Biochemist: How does an antibody grip a surface where aromatic and aliphatic side chains sit beside charged groups and exposed backbone? That is the problem at this site on zebrafish TBCC domain-containing protein 1 (tbccd1).

The target sequence is: PPGSRLVLMSQVCKQTLAKDSEKLNDVNIKLHRCSEAFIYLLSPLWSVTLDKCRNSTLVLGPVRTSVHIQSCENVRVVCVAGRLTIGGSFNCTIHSLTPTRPLLLPGNASLTLGPFHTQYPTLEDHMASAGLAVVPNLWNQPLLFGV

The starting antibody Fv, numbered sequentially along each chain, is: VH: QVQLVQSGAEVKKPGASVKVSCKASGYTFTRYAMNWMRQAPGQGLEWMGWISPIFGITTYADKFQGRVTFTLDTSISTAYMELSRLRSDDTAVYYCARDYGFTWEFDYWGQGTLVTVSS VL: DVVMTQSPLSLPVTLGQPASISCRSSQSLVHTDGNTYLHWYLQKPGQSPQLLIYKVSNRDSGVPDRFSGSGSGTDFTLKISRVEAEDVGVYYCMQGTYYPWTFGQGTKLEIK

Predicted structure:
């Protein structure tokens, strides 16, 4: 069933990881302690958590529920997501399409938010599959919590 | 028919810069990464870095960090490599090569551009 | 950086005879995704390199079946079952698992 599986990608270091397989459809992804990595997960995903990643770039297919970025440093994320939450992160850049206001938790510094502008051949089909076709983009309307 | 056609040979003096072009045809330019390699005379191949079509994100090998710049002009399907502060040991044939599906399978290479650095 | 070591560096071969080139990496090339990004290229005299084998054992389009690749982990082999005149050149192994991507020193195959 959708959202029932978790895929943990831990300690991906100095690698480029590209996956566009239906095996990742509607999967929860956790990226943990990845460094100096380029990660392309080009499938409709259920949720994504980035935890303690550094010096990395992530390009995600549309994420139905949430992208949570916590305790990251020097990370670039490109995503379409239902919700976006960022906490405890330094010198990160997030380019997004999200119909909810990005939630900024305590502990962030030097964050850059920008609009989504990436394209790949199946993107529109994946956006429809994730329920994010034809939605407004609120990337520039963050909410601050606990600051 | 995939082709990568590079600019012609260059002779430069130490301290100068060189900009090599690589014009792509026969495929969707923005769906593949462009890699740059070099080969000094009588030597093996050395990877210099790559540029991703997404955001123009680049990675330079540490040896070249600070001296090399990769750029793209997607309107004419052309990649560029600029190497500055040239030294005699930068004399080499410089190659562009596309990355097959982000798997680092360099399936098509340009013909090479000889850059000679001499006094 | 991952060091790729080829042997032999020079390989004189009689036409029609088999040839074998070894490539060893300083660490396992098994990627987090389970693939092994070990590739082989041939650079014929005066030409740019061309892809022969990708991901250890897969022949690129148009590569004759006399070429085969094998190996795992840190040890890899390229074999030519019967060497032909057109096989002359320098063979390179290359790893794309850990950047910076690195090449072996090359093996020069010549007809003796």
């Amino acid at each position: 069933p959708p959202g029932s599986r978790l895929v943990l990608m831990s300690q991906v270091c100095k690698q480029t990881l590209a996956k566009d397989s239906e095996k990742l459809n509607d999967v929860n992804i956790k990226l943990h302690r990845c460094s100096e990595a380029f990660i392309y997960l080009l499938s409709p995903l259920w949720s994504v958590t980035l935890d303690k990643c550094r010096n990395s770039t992530l390009v995600l297919g549309p994420v139905r529920t949430s992208v949570h970025i916590q305790s990251c440093e020097n990370v670039r994320v490109v995503c379409v997501a239902g919700r976006l939450t960022i906490g405890g992160s330094f010198n990160c850049t997030i380019h997004s399409l999200t119909p909810t206001r990005p939630l900024l938790l305590p502990g962030n510094a030097s964050l850059t938010l920008g609009p989504f502008h990436t394209q790949y051949p199946t993107l529109e089909d994946h956006m429809a599959s994730a329920g994010l076709a034809v939605v407004p983009n609120l990337w520039n309307q963050p909410l601050l919590f606990g600051v | 028919q995939v082709q990568l056609v590079q600019s012609g040979a260059e002779v430069k003096k130490p301290g100068a810069s060189v900009k090599v072009s690589c014009k792509a045809s026969g495929y969707t330019f923005t769906r593949y990464a462009m890699n740059w390699m070099r080969q000094a005379p009588g030597q093996g191949l050395e990877w210099m870095g790559w540029i991703s079509p997404i955001f123009g994100i680049t990675t330079y090998a540490d040896k070249f960090q600070g001296r090399v710049t990769f750029t793209l002009d997607t309107s004419i399907s052309t990649a560029y490599m600029e190497l500055s502060r040239l030294r005699s040991d930068d004399t080499a044939v410089y190659y562009c090569a596309r990355d097959y599906g982000f798997t680092w399978e360099f399936d098509y290479w340009g013909q090479g551009t000889l850059v000679t650095v001499s006094s | 950086d991952v060091v790729m070591t080829q042997s032999p560096l020079s390989l004189p071969v009689t036409l029609g005879q088999p040839a074998s080139i070894s490539c060893r990496s300083s660490q396992s090339l098994v990627h987090t995704d389970g693939n092994t990004y070990l590739h082989w290229y041939l650079q014929k005299p005066g030409q740019s390199p061309q892809l022969l084998i990708y991901k250890v054992s897969n022949r690129d389009s148009g590569v004759p079946d006399r070429f085969s690749g094998s190996g795992s982990g840190t040890d890899f082999t390229l074999k030519i079952s019967r060497v032909e005149a057109e096989d002359v050149g320098v063979y390179y192994c290359m790893q794309g698992t850990y950047y910076p991507w690195t090449f072996g020193q090359g093996t020069k195959l010549e007809i003796k």

Structural biologist: Every structure and outcome here is computed, so each verdict reflects a predicted interface and not an assay. Initially, the heavy chain covers target F38, Y40 and V59 on the strands and reaches the loop around P121. The light chain lies along target V12 to L17.

Biochemist: What do heavy-chain G101R and light-chain T32S and W101Y do together?

Structural biologist: The glycine has no stable target contact, the threonine rests against target V12 and hydrogen-bonds to Q15, and the tryptophan grazes target T16. This variant is predicted to impair binding, so the start remains the running best. Its pose is too uncertain to reveal new contacts or a cause.

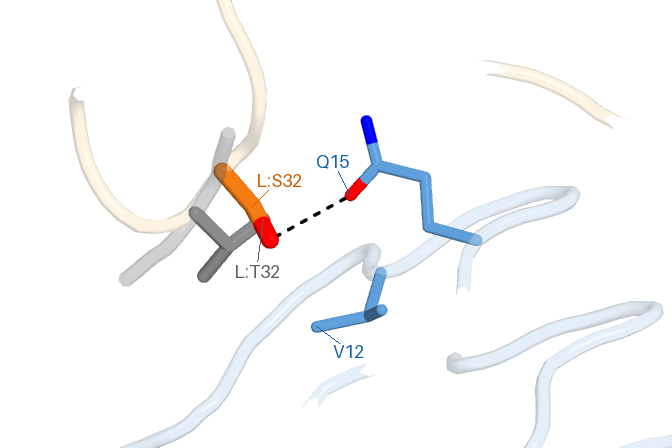
Light-chain T32S is shown with target V12 and Q15, with the old side chain gray, the new one orange and target residues blue. Only one of the repeated predictions is pictured each time, with dashes for its possible hydrogen bonds; a bond that most other predictions lack is treated as absent in the text.

Biochemist: And light-chain H31L with W101E?

Structural biologist: The histidine lies against target Q15 and L17 and hydrogen-bonds to the backbone of T16, the residue the tryptophan skims. The pair is predicted to impair binding severely and is dropped. No reliable pose emerges. Leucine cannot make that hydrogen bond, and glutamate may bury a charge, so either could be responsible.

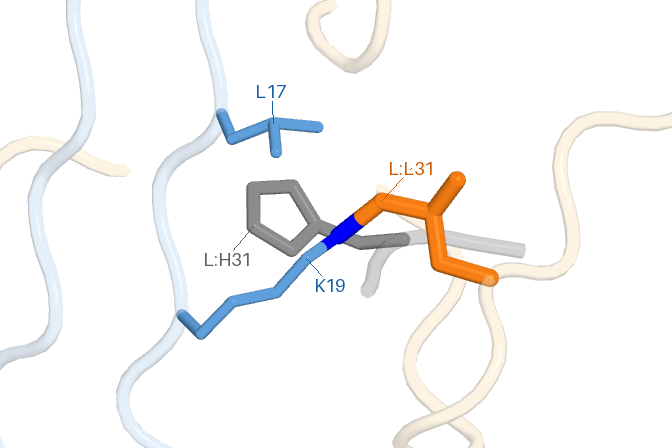
Light-chain H31L appears near target L17 and K19, with the old binder overlaid on the new pose.

Biochemist: Suppose light-chain T32S and W101Y come with heavy-chain T103K.

Structural biologist: Heavy-chain T103 has no consistent partner, while the light-chain residues meet target V12, Q15 and T16 as before. This combination is predicted to improve binding and becomes the running best. Serine keeps the bond to target Q15 but leaves V12, tyrosine grazes T16, and lysine finds no steady contact. Since the same light-chain mutations accompany heavy-chain G101R in the first variant, the difference points to heavy-chain CDR3, though the contacts don't explain it.

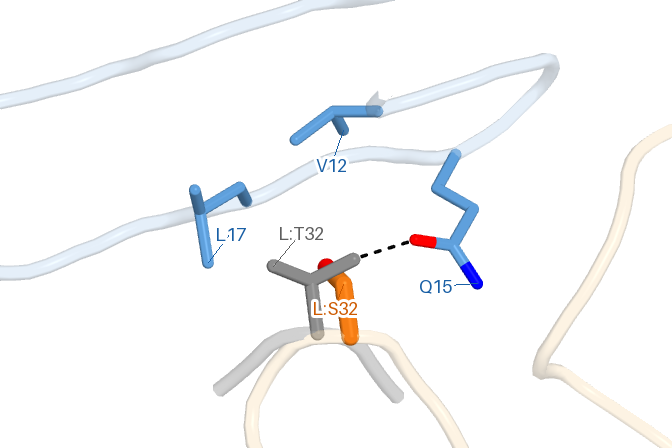
Light-chain T32S is shown beside target V12, Q15 and L17.

Biochemist: What about heavy-chain F55L, T58Y and T59Y?

Structural biologist: In the running best, the phenylalanine nestles against target V59, V78 and T118. Heavy-chain T59 leans on target F38, which heavy-chain T58 only brushes. Predicted binding is essentially unchanged, so none is kept. Leucine meets target H117, both tyrosines skim F38, and heavy-chain I54 picks up target V59, perhaps compensating for the smaller neighbor.

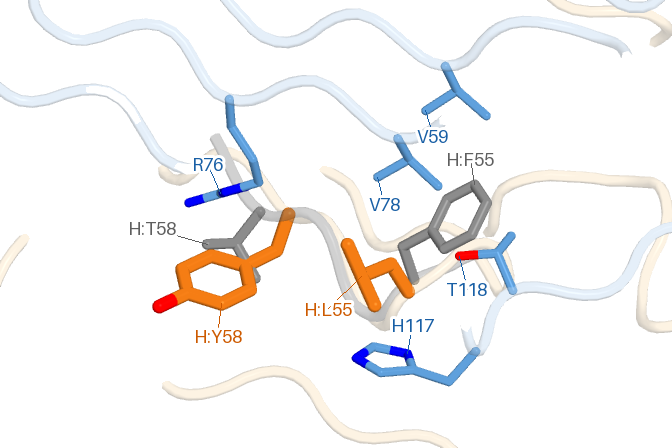
Heavy-chain F55L and T58Y are drawn with target V59, R76, V78, H117 and T118.

Biochemist: How do heavy-chain S52I and F55V fare with light-chain Y101H?

Structural biologist: The serine lightly touches target Y40, the phenylalanine covers the patch around target V59, and the tyrosine grazes target T16. These mutations are predicted to impair binding greatly and are discarded. Without a dependable pose, I can only suggest that isoleucine crowds a tight spot or valine covers too little surface. The histidine could also contribute.

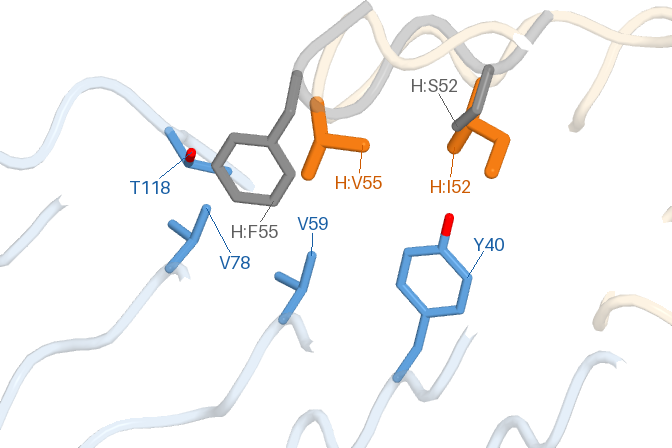
Heavy-chain F55V and S52I appear with target Y40, V59, V78 and T118.

Biochemist: What happens with heavy-chain I57V and T59K plus light-chain N35K?

Structural biologist: The isoleucine contacts target F38 and T57, the threonine also meets F38, and the asparagine has no regular partner. Together they are predicted to improve binding, and all three enter the running best. Valine retains target F38 but loses target T57. Heavy-chain K59 lies against F38 too, while light-chain K35 makes no lasting contact. Lysine's long methylene chain and positive charge can both suit an aromatic ring, but no single mutation can be credited.

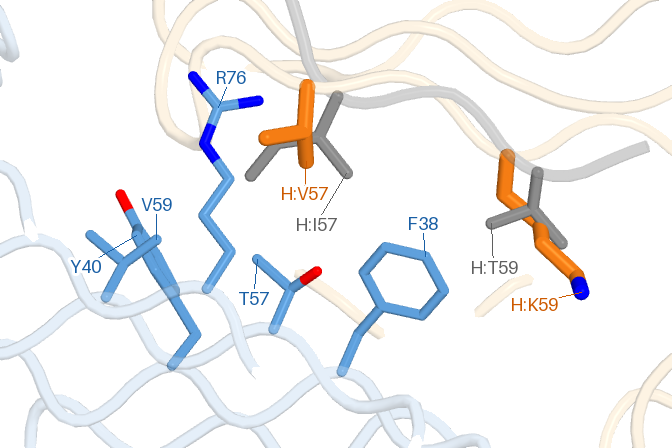
Heavy-chain I57V and T59K are shown with target F38, Y40, T57, V59 and R76.

Biochemist: And heavy-chain V57T and T58E with light-chain G96A?

Structural biologist: The valine sits on target F38, the threonine brushes it, and the glycine has no steady contact. This is predicted to leave binding about level, so the running best stands. The new threonine skims target F38, Y40 and R76, glutamate grazes F38, and alanine remains unengaged. Elsewhere, heavy-chain contacts form with target P121, L42 and L17, while light-chain Y98 loses target K14. These shifts may cancel.

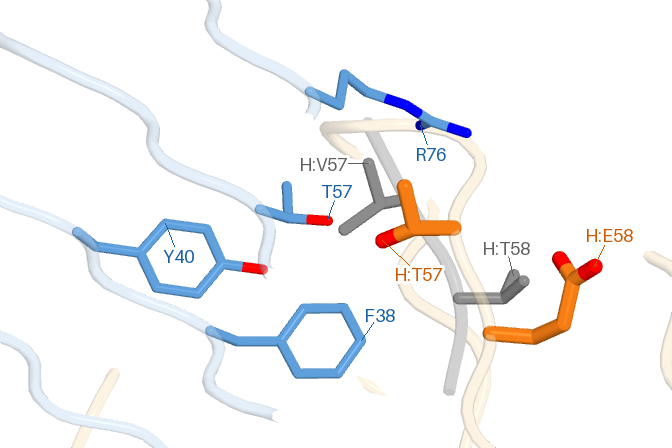
Heavy-chain V57T and T58E are drawn beside target F38, Y40, T57 and R76.

Biochemist: What does heavy-chain T58Y do alone?

Structural biologist: The threonine only just reaches target F38. Replacing it is predicted to impair binding, so it stays. Tyrosine engages that ring no better, and light-chain Y98 loses target K14, although heavy-chain contacts appear with target P121, T118 and R76. The bulky ring may shift the loop. Its earlier appearance in a neutral variant suggests that the cost depends on its neighbors.

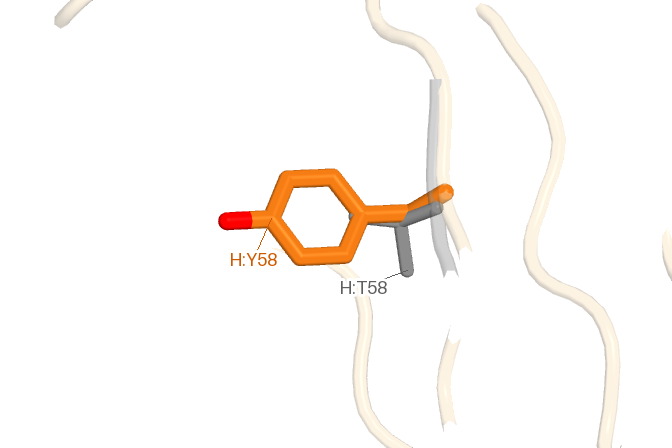
Heavy-chain T58Y is shown, with no target residue near enough to draw.

Biochemist: And heavy-chain V57T alone?

Structural biologist: The valine rests on target F38. This mutation is predicted to improve binding slightly and is carried forward. Threonine hydrogen-bonds to target Y40, and heavy-chain R31 gains target P121. A hydroxyl on a side chain of valine's shape plausibly suits the tyrosine's polar tip. That bond is absent from the neutral variant containing this mutation, so it seems sensitive to context.

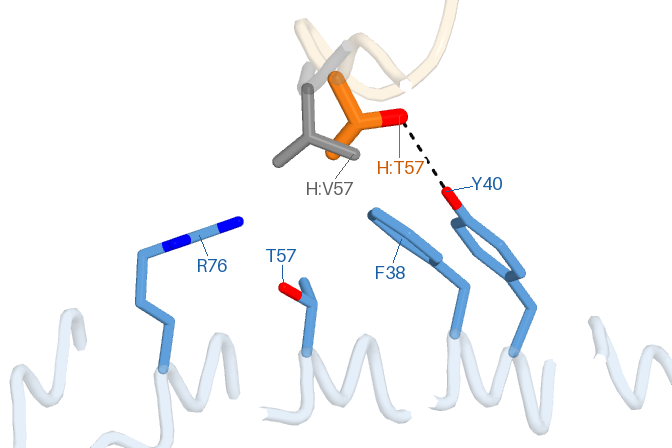
Heavy-chain V57T appears with target F38, Y40, T57 and R76.

Biochemist: What follows from heavy-chain I54Y with T58E?

Structural biologist: Here the isoleucine skims target T118, Q119 and Y120, and the threonine skims F38. Predicted binding hardly moves, and neither is retained. Tyrosine settles against target P121, while glutamate still only brushes F38. However, heavy-chain R31 loses target P121, heavy-chain F55 loses target V59, and light-chain Y99 loses target F38. The variant appears to trade contacts.

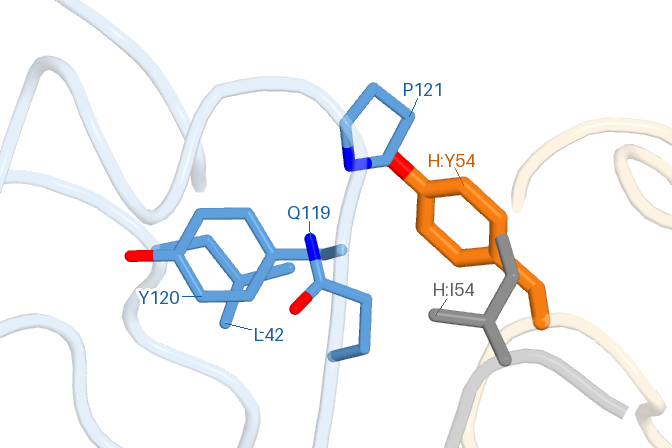
Heavy-chain I54Y is drawn with target L42, Q119, Y120 and P121.

Biochemist: How about heavy-chain K59R and K103T?

Structural biologist: The first lysine lies on target F38, and the second has no stable partner. Exchanging both is predicted to impair binding sharply, so both lysines stay. Arginine still meets F38, and threonine remains unengaged. Heavy-chain W50 and F55 gain contacts, but light-chain T97 loses its backbone hydrogen bond to target Q15. Heavy-chain K103 might act through loop shape or charge, which would fit its arrival in an improved variant, but neither mutation is isolated.

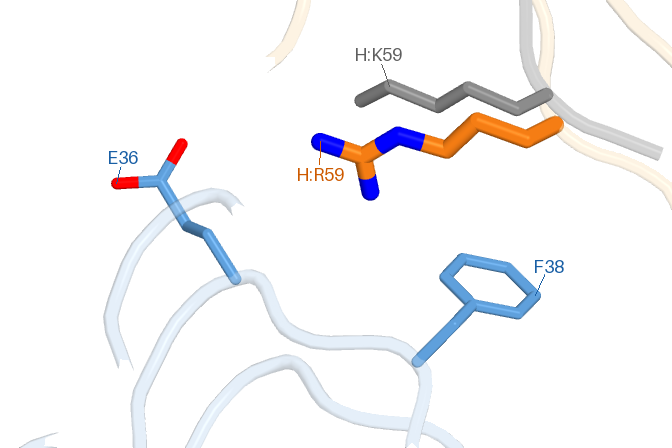
Heavy-chain K59R is shown beside target E36 and F38.

Biochemist: What about heavy-chain T30S?

Structural biologist: That threonine makes no persistent target contact. The mutation is predicted to impair binding, though with some doubt, and is left out. Serine has no steady partner either, so the contacts offer no explanation.

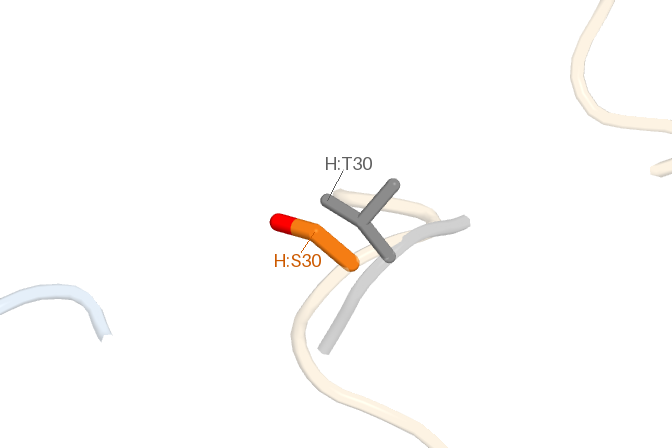
Heavy-chain T30S appears with no target residue within drawing range.

Biochemist: And heavy-chain T58E with light-chain D33E?

Structural biologist: The threonine brushes target F38, and the aspartate just reaches target L17 and K19. Binding is predicted to stay much the same, leaving the running best in place. Heavy-chain E58 remains peripheral, while the longer light-chain E33 lies against L17 and forms a salt bridge with K19. Heavy-chain F55 gains target Y120, but light-chain T97 loses its bond to target Q15, and light-chain Y98 loses target K14. Those losses, or the cost of desolvating charges, may offset the bridge.

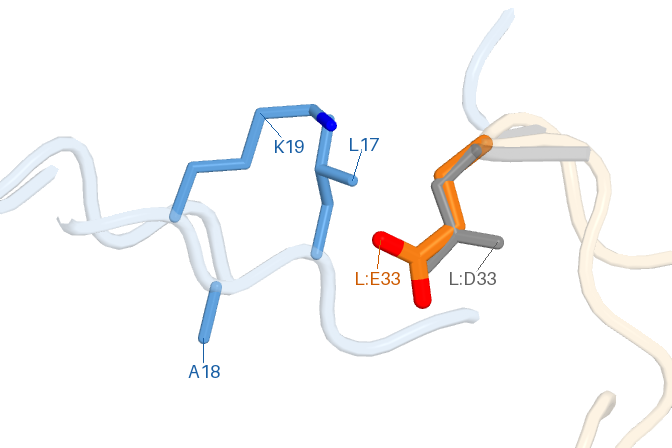
Light-chain D33E is drawn with target L17, A18 and K19.

Biochemist: What do heavy-chain T30S, G56D and T58E do together?

Structural biologist: The first two original residues lack steady contacts, and the third grazes target F38. The prediction is no appreciable change in binding, so none is adopted. Serine stays unengaged, aspartate skims target R76, and glutamate brushes F38. Backbone hydrogen bonds link heavy-chain F55 to target R76 and T118, and light-chain D33 meets target L17, but light-chain Y98 loses target K14. Again, gains may balance costs.

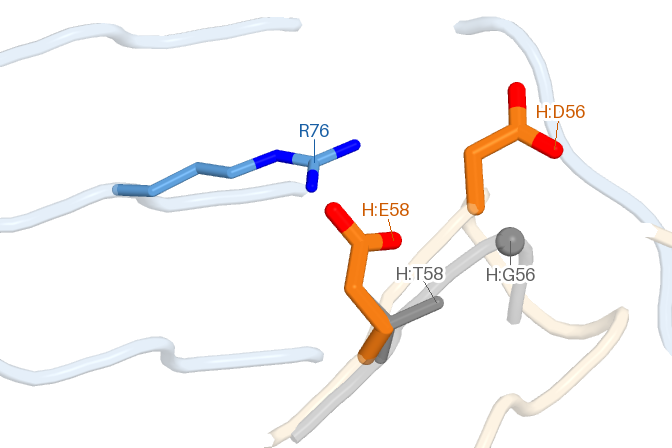
Heavy-chain T58E and G56D are shown near target R76.

Biochemist: Which design comes out best overall?

Structural biologist: It carries heavy-chain I57T, T59K and T103K with light-chain T32S, N35K and W101Y. Together these are predicted to improve binding greatly over the start, with moderate confidence in the modelled interface.

Its sequence is: VH: QVQLVQSGAEVKKPGASVKVSCKASGYTFTRYAMNWMRQAPGQGLEWMGWISPIFGTTKYADKFQGRVTFTLDTSISTAYMELSRLRSDDTAVYYCARDYGFKWEFDYWGQGTLVTVSS VL: DVVMTQSPLSLPVTLGQPASISCRSSQSLVHSDGKTYLHWYLQKPGQSPQLLIYKVSNRDSGVPDRFSGSGSGTDFTLKISRVEAEDVGVYYCMQGTYYPYTFGQGTKLEIK

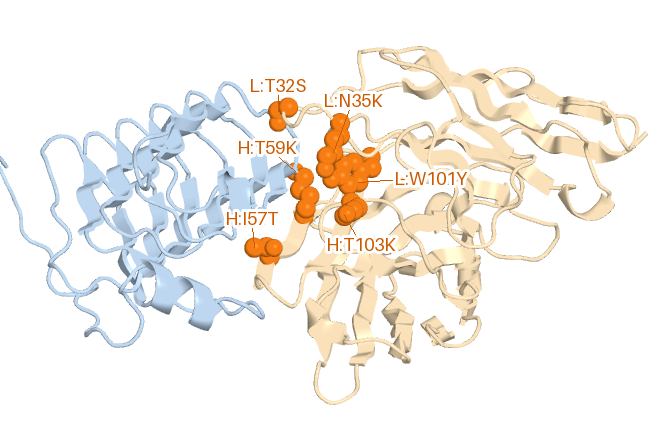
The whole final complex shows the target in pale blue and the binder in pale orange, with side chains that differ from the start as orange spheres.

Biochemist: So what does this target want from a binder?

Structural biologist: The predictions favor aromatic cover from the heavy chain: W50 on target F38, F55 on target Y40, L42, V59 and T118, F102 on target A18 and Y40, and W104 on target T16. Beside these, they favor a small hydroxyl side chain at heavy-chain 57 for target Y40. Lysines at heavy-chain 59 and 103 are also favored, though only on evidence from combinations.

In the light chain, the favored design hydrogen-bonds to target K14, Q15 and T16 through H31, S32, T97 and Y99, often using backbone atoms, while light-chain Y98 lies against target K14 and Q15.

The predictions argue against tyrosine alone at heavy-chain 58, and against combinations that replace light-chain H31 while making light-chain 101 acidic, or enlarge heavy-chain S52 while shrinking F55 and placing histidine at light-chain 101. They favor preserving the existing network, since an extra contact at the rim, even a salt bridge, brings no clear predicted gain when others are lost.